Client: The target is a Reelin domain-containing protein from Cicadellidae.

Target sequence: MLVRMVMSVMLATLVKTEPPDACETMEPSHGGSPQEGPPPFTFYLHKDTIVSRLSAHFAILGSESQHFTGFMVQARDDASGLPVGQFDTGCLDINTMNCFGGFANTAVHLSSEPKSDAHMRWLPDLDFVGNVTFFATVAQSRKVFWVRHPARKLQVILDVA

Starting minibinder sequence: MSFEEFSRRAIEALQKTFLKEYKAFNEAVKRAKEAAKGDPEEVARIEREAQQMRFKMISGLHDALEELFALLAELGRLLQ

Predicted starting complex, target first:
Amino acid sequence: MLVRMVMSVMLATLVKTEPPDACETMEPSHGGSPQEGPPPFTFYLHKDTIVSRLSAHFAILGSESQHFTGFMVQARDDASGLPVGQFDTGCLDINTMNCFGGFANTAVHLSSEPKSDAHMRWLPDLDFVGNVTFFATVAQSRKVFWVRHPARKLQVILDVA
Amino acid sequence: MSFEEFSRRAIEALQKTFLKEYKAFNEAVKRAKEAAKGDPEEVARIEREAQQMRFKMISGLHDALEELFALLAELGRLLQ
């Protein structure tokens, strides 16, 4: 109990106030019902296949009429259903959080200012081979948001000698 | 220094240089939008152009990283 309480407090103080179960559901902490149907954003992925040790560029692209204030992105392994790899915090304007014992495997917005785009760099774990799906939660407001949309798929293949 | 560490540092140097330019660009966009805040059409135009430029900058970074990685991999093979 004490360890769980400390971990919950640390998570709340290190990331926005999302509860730990947001790692599984990718839902915002301050409810309402998610929108039905696909989000009105374009989800970009640089390539559909990369070798291990390379990175992928994933983006959420809005428009003049479709800004967003928040997002959460995970690359989930199709085989396990768990987030894998890590997002690079040193290159782009995002925050990260750690889910299910991983490191930096969830990308979140840095600020809640209206955005027309968000760009992130994802790196597979060393020697990872498999298929991932980039899931995206995107919020325009507390009442208008889309949860865990299967945005893009990526295949990671072995970097052969 | 090992080849692996050299390669990591080379990649990090490119990313760090890019981040400085990317942040400077976004600060310039913020200032331009503030200067135009009384004209919603001009603010929208500035943001539309900024979105296009951010995409070009980041796509260029990924292209450069892929080329750098390929060169480092080839150099590693030659040093074996």
């Amino acid at each position: 109990m004490l360890v769980r309480m400390v971990m919950s407090v640390m998570l709340a103080t290190l990331v926005k106030t999302e509860p730990p179960d947001a790692c599984e559901t990718m839902e915002p902490s301050h409810g309402g019902s998610p929108q039905e149907g696909p989000p009105p954003f374009t989800f970009y992925l640089h390539k559909d296949t990369i070798v291990s040790r390379l990175s992928a560029h994933f983006a959420i692209l809005g428009s003049e009429s479709q800004h967003f204030t928040g997002f959460m992105v995970q690359a989930r392994d199709d085989a396990s259903g768990l987030p894998v790899g890590q997002f690079d915090t040193g290159c782009l304007d995002i925050n990260t959080m750690n889910c299910f014992g991983g490191f930096a495997n969830t990308a979140v917005h840095l600020s809640s200012e209206p955005k027309s785009d968000a760009h992130m760099r994802w790196l597979p774990d060393l020697d990872f081979v498999g298929n991932v799906t980039f899931f995206a939660t995107v919020a325009q407001s507390r009442k208008v948001f889309w949860v865990r949309h299967p945005a893009r798929k990526l295949q990671v293949i072995l970097d052969v000698a | 220094m090992s080849f692996e560490e050299f390669s990591r540092r080379a990649i990090e140097a490119l990313q760090k240089t890019f981040l400085k330019e990317y942040k400077a660009f976004n600060e310039a966009v913020k200032r331009a939008k503030e200067a135009a805040k009384g004209d919603p059409e001009e603010v929208a135009r500035i943001e539309r152009e900024a979105q296009q430029m951010r995409f070009k900058m980041i796509s260029g970074l990924h292209d450069a990283l892929e080329e750098l990685f390929a060169l480092l991999a080839e150099l590693g093979r030659l040093l074996q």

Consultant: Every structure and outcome here comes from computed predictions of the interface, not from measurements.

Client: The first mutant is E47L, in the binder's second helix. E47 hydrogen-bonds to target S116 but sits near the like-charged target D117. What happens?

Consultant: Predicted affinity is far lower, and the binder cannot be placed reliably. Leucine removes the possible repulsion, but this spot may need a polar side chain.

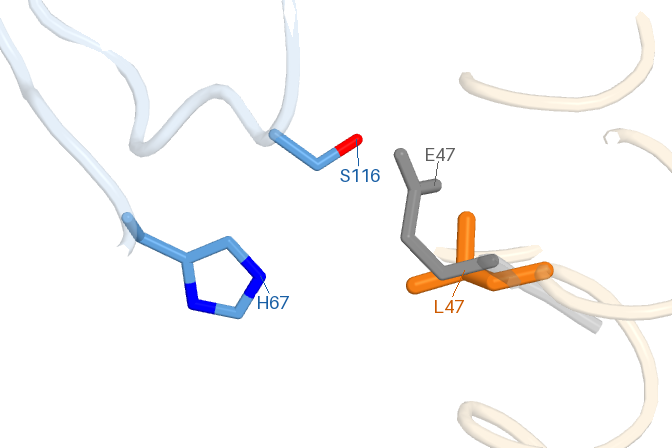
E47L is overlaid on the parent's pose near target H67 and S116, with the old side chain gray, the new one orange and target residues blue. Throughout, dashed lines are the polar contacts of just the one model drawn; the description keeps to bonds found in a majority of the models.

Client: What about L65Y, further along that helix, where leucine rests against target R121?

Consultant: It ranks lower than the parent, our best design so far. Its placement is uncertain, though tyrosine may be too bulky beside that arginine.

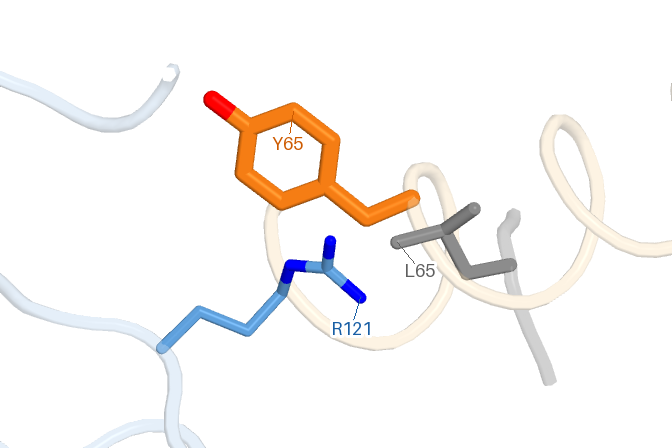
L65Y is shown beside target R121.

Client: And Q15V/D63I/E66K? Q15, in the first helix, hydrogen-bonds to target D88, D63 has no steady partner, and E66 forms a salt bridge with target K47.

Consultant: The combination is predicted to be very damaging, leaving no dependable binding geometry. Facing one lysine with another is a plausible cause, but this mutant cannot separate the mutations.

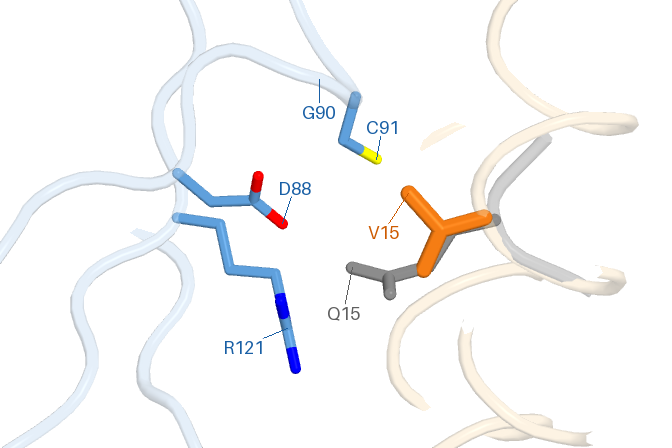
Q15V is overlaid near target D88, G90, C91 and R121.

Client: In F18L/R54Y/F55N, F18 grazes target C91 and L92. R54 pairs with target D117 and hydrogen-bonds to S116, while F55 lies against target Y44 and H119.

Consultant: This ranks far lower, with no trustworthy arrangement to inspect. Giving up a charge pair and a nonpolar contact together probably removes too much support.

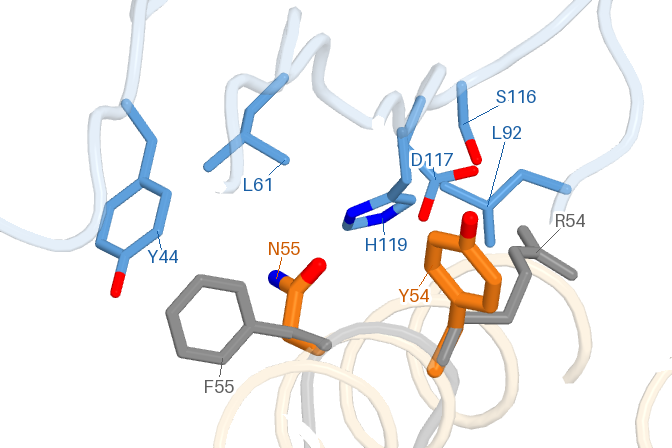
R54Y/F55N is overlaid near target Y44, L61, L92, S116, D117 and H119.

Client: How does L19Y/Q51H fare? L19 brushes target G90, C91 and L92, and Q51 hydrogen-bonds to the target backbone at G62 and S116.

Consultant: Predicted affinity is much lower, and the binder's position is unresolved. Histidine may not reproduce glutamine's bonds, or tyrosine may crowd the target loop.

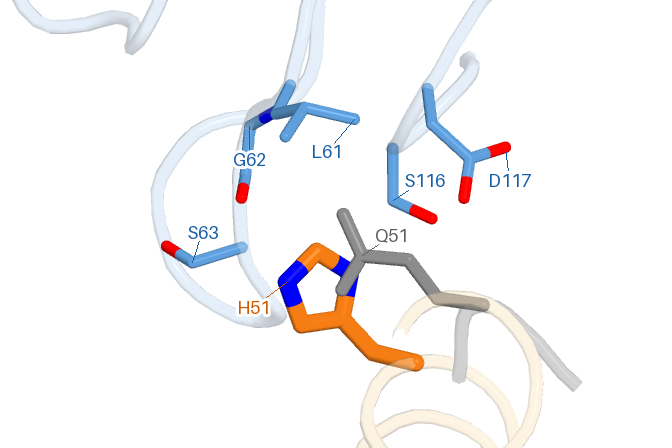
Q51H is shown with target L61, G62, S63, S116 and D117.

Client: What does E66K do alone, at the salt bridge with target K47?

Consultant: It too is predicted to be severely damaging. No reliable complex emerges, which fits an attraction turning into repulsion. This reversal could account for the Q15V/D63I/E66K result, without showing that the other mutations are harmless.

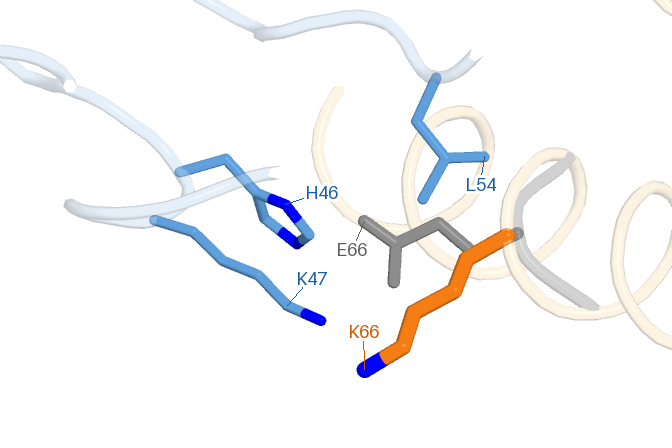
E66K is overlaid near target H46, K47 and L54.

Client: Next is R48K/I58L. R48 forms a salt bridge with target E64, and I58 touches target H57, L92 and H119.

Consultant: The pair ranks far lower and has no convincing fit. Charge and hydrophobicity are preserved, so side-chain reach or shape probably matters at one or both positions.

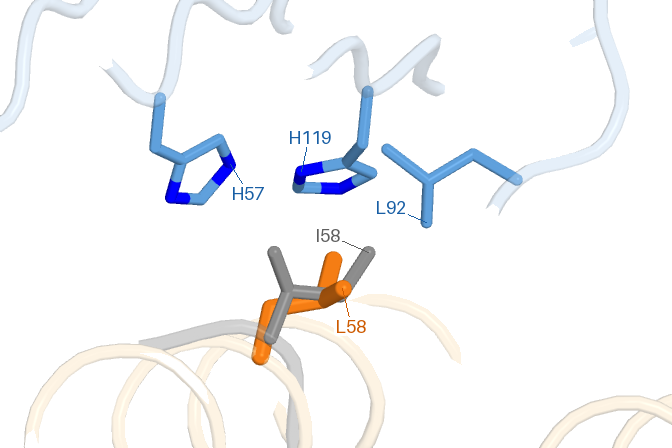
I58L is overlaid near target H57, L92 and H119.

Client: And L65D/F69S? L65 leans on target R121, while F69 only skims target R53 and D159.

Consultant: Predicted affinity is far lower, with the docking left uncertain. Aspartate could in principle pair with arginine, but the loss of two hydrophobic side chains, or a less stable helix, may outweigh that.

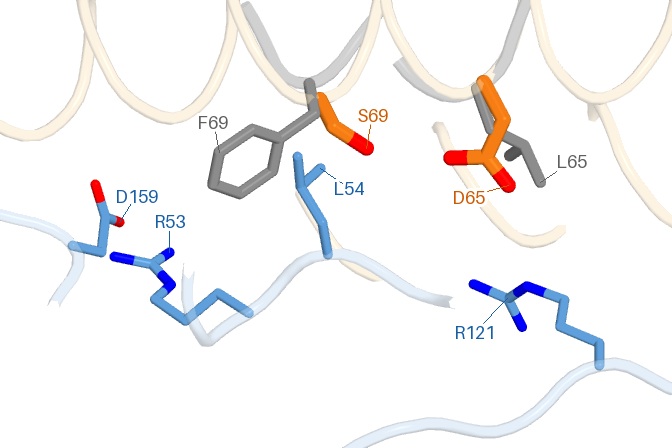
L65D/F69S is overlaid near target R53, L54, R121 and D159.

Client: F55I/I58F/S59D changes the middle of the second helix. F55 touches target Y44 and H119, I58 touches target H57, L92 and H119, and S59 has no steady contact.

Consultant: This ranks far higher and becomes the parent. I55 sits against target Y44 and L61, F58 against target H57 and H119, and D59 hydrogen-bonds to target Y44, H46 and H57. Elsewhere, binder E47 trades target S116 for H67, and binder A44 and Q51 gain contacts with target E64 and L61, respectively.

A carboxylate can accept hydrogen bonds from tyrosine and histidine, so D59 plausibly anchors the helix, while the relocated aromatic ring may fit the target's strands better. No mutation can take sole credit.

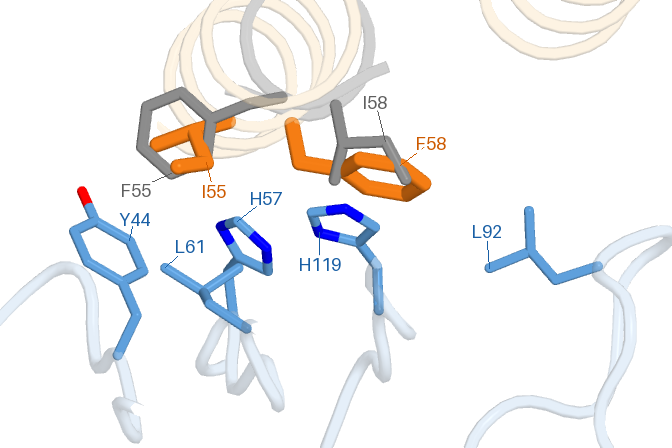
F55I/I58F is shown with target Y44, H57, L61, L92 and H119.

Client: In this parent, F69 rests on target R53. What does F69K do?

Consultant: It is predicted to be tolerated, ranking about level, so the parent stays. K69 lies near the like-charged target R121, while binder E47 regains its bond to target S116. These effects may offset each other, or the ring may contribute little.

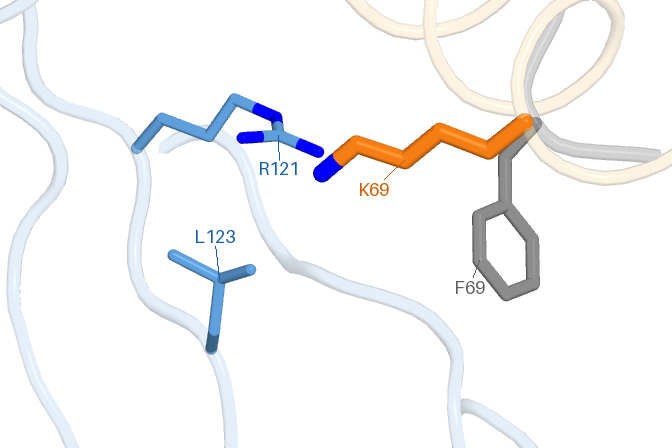
F69K is shown near target R121 and L123, with the parent overlaid on the mutant's pose.

Client: What about Q51A? Q51 touches target L61 and D117 and hydrogen-bonds to the target backbone at G62 and S116.

Consultant: Predicted affinity is higher, and Q51A is carried forward. A51 keeps only the contact with target D117. Binder E47 and I55 settle against target S116 and H119, respectively, while binder A44 loses target E64 and binder H62 loses target S55. These contacts do not clearly explain the gain.

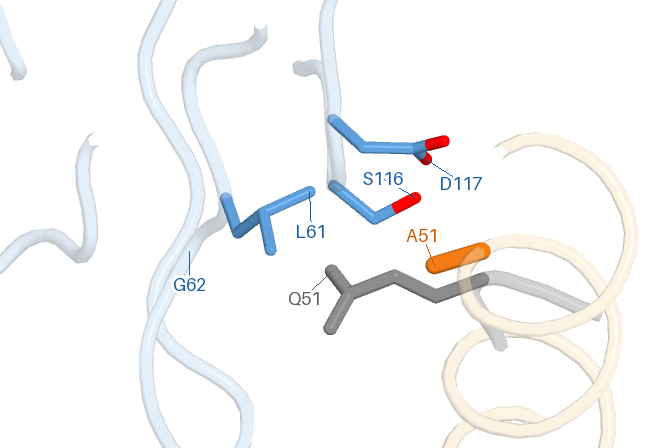
Q51A is shown with target L61, G62, S116 and D117.

Client: And F69Y, with F69 now lying against target R53 and L54?

Consultant: That ranks lower. Y69 holds no steady contact with the target, so the added hydroxyl may bring a cost in polarity without enough in return.

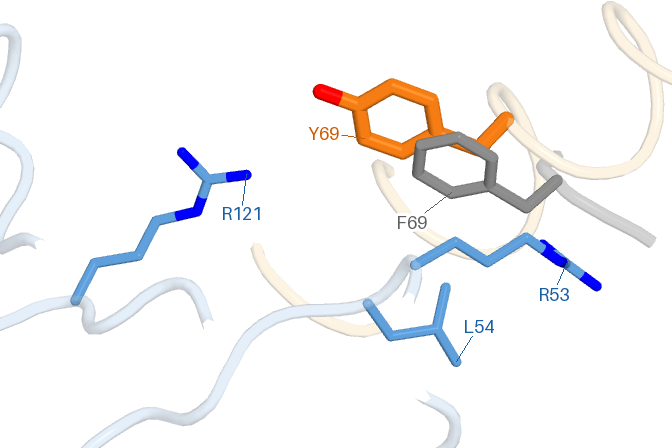
F69Y is shown with target R53, L54 and R121.

Client: How about Q15K/D59S/F69Y? Q15 grazes target R121, D59 bonds to target Y44, H46 and H57, and F69 touches target R53 and L54.

Consultant: The set is predicted to be damaging. S59 loses the whole network, binder D63 loses its bond to target H46, and K15 brings positive charge near target R121. Here Y69 keeps both contacts and bonds to the backbone of target R53, and binder H62 bonds to target S55. Losing aspartate probably hurts, but F69Y ranks lower even alone, so the blame is unclear.

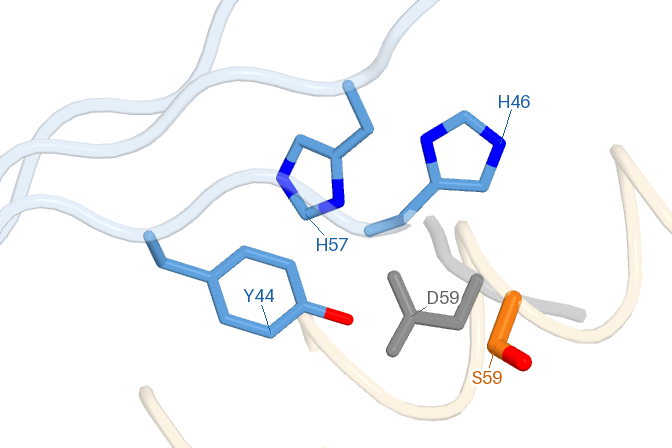
D59S is shown with target Y44, H46 and H57.

Client: Next is A51Q/H62N. A51 touches target D117, while H62 rests against target H46 and K47 and bonds to the backbone of target S55.

Consultant: This is predicted to be advantageous and becomes the parent. N62 keeps the backbone bond and adds hydrogen bonds to the side chains of target S55 and R121. Q51 recovers its earlier contacts, binder A44 again meets target E64, and binder I55 leaves target H119.

Because A51Q undoes Q51A, only H62N separates this mutant from the lower-ranked F55I/I58F/S59D parent. Asparagine therefore helps in that background, probably because its compact amide can both donate and accept hydrogen bonds.

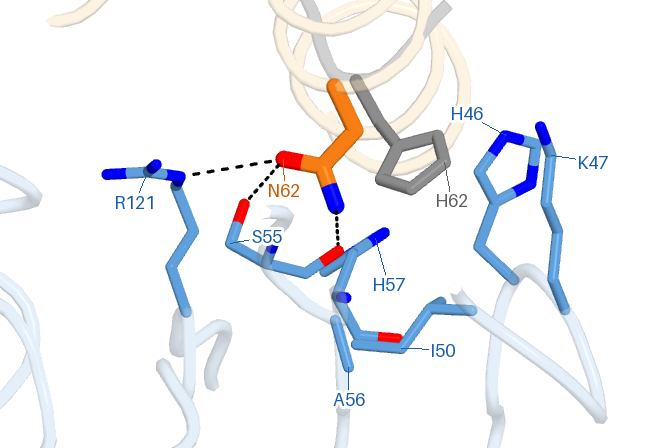
H62N is shown with target H46, K47, I50, S55, A56, H57 and R121.

Client: What of Q51W/F58Y/D59F? Q51 bonds to the target backbone at G62 and S116, F58 touches target H57, C91, H119 and R121, and D59 bonds to target Y44, H46 and H57.

Consultant: It ranks far lower, and no arrangement is credible. Larger aromatic side chains probably crowd the interface while removing the hydrogen bonds at binder positions 51 and 59.

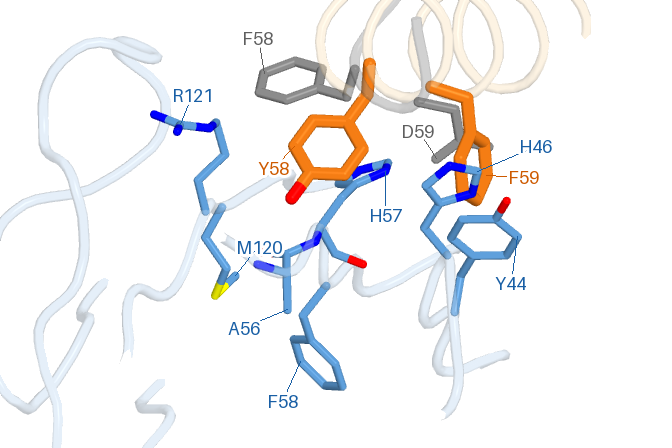
F58Y/D59F is overlaid near target Y44, H46, A56, H57, F58, M120 and R121.

Client: And F58K alone, replacing the ring among target H57, C91, H119 and R121?

Consultant: Predicted affinity is much lower, without a well-defined complex. Lysine lacks the broad, flat face that suits histidine rings, and its charge may be repelled by the arginine.

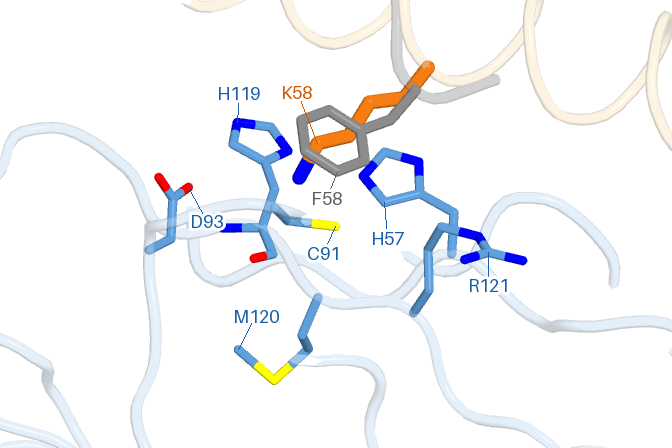
F58K is overlaid near target H57, C91, D93, H119, M120 and R121.

Client: What does E66Y do? E66 pairs with target K47 and touches target L54.

Consultant: It ranks lower. Y66 still touches target L54, but the salt bridge is gone. Binder L19 gains target C91, and binder K33 and V43 reach target E64, while binder Y22 and K23 lose target D93 and L92, respectively. Together with E66K, this suggests that the negative charge matters.

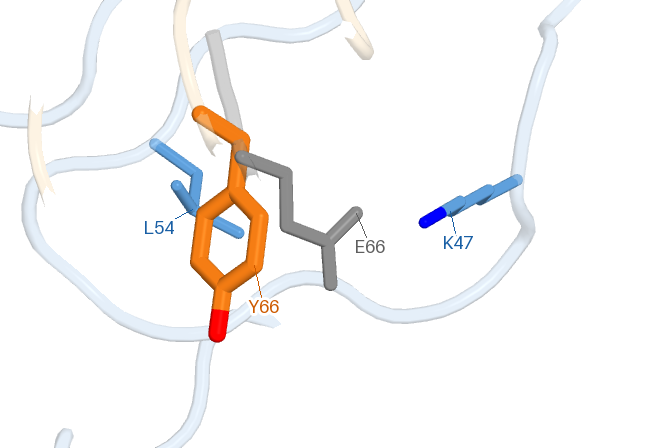
E66Y is shown with target K47 and L54.

Client: Which design is best overall?

Consultant: The one carrying F55I/I58F/S59D/H62N. It ranks far higher than the start, and its interface is predicted with confidence.

Its sequence: MSFEEFSRRAIEALQKTFLKEYKAFNEAVKRAKEAAKGDPEEVARIEREAQQMRIKMFDGLNDALEELFALLAELGRLLQ

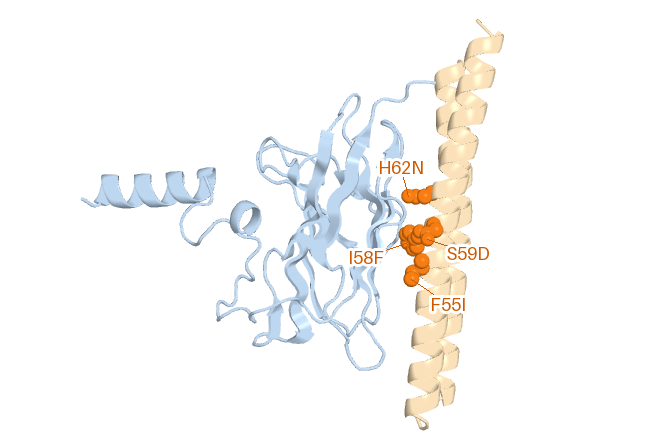
The whole final complex shows the target in pale blue and the binder in pale orange, with side chains that differ from the start as orange spheres.

Client: So what does this target want from a binder?

Consultant: The predictions favor an interface carried by the second helix, with first-helix L19, Y22 and K23 supporting it along the target loop from C91 to D93. At the center, they favor hydrophobic I55 and aromatic F58 beside D59, which bonds to target Y44, H46 and H57, although these three are supported as a set. A compact amide at binder position 62 suits target S55 and R121.

Around that center, the favored design matches charges: binder R48 with target E64, binder R54 with target D117, and binder D63 and E66 with target K47. It also keeps polar E47 and aliphatic L65. Binder position 51 accepts glutamine or alanine, and position 69 phenylalanine or lysine.

The predictions disfavor lysine at binder positions 58 and 66, leucine at 47, and tyrosine at 65, 66 or 69, as well as placing larger aromatic side chains at 51, 58 and 59 together.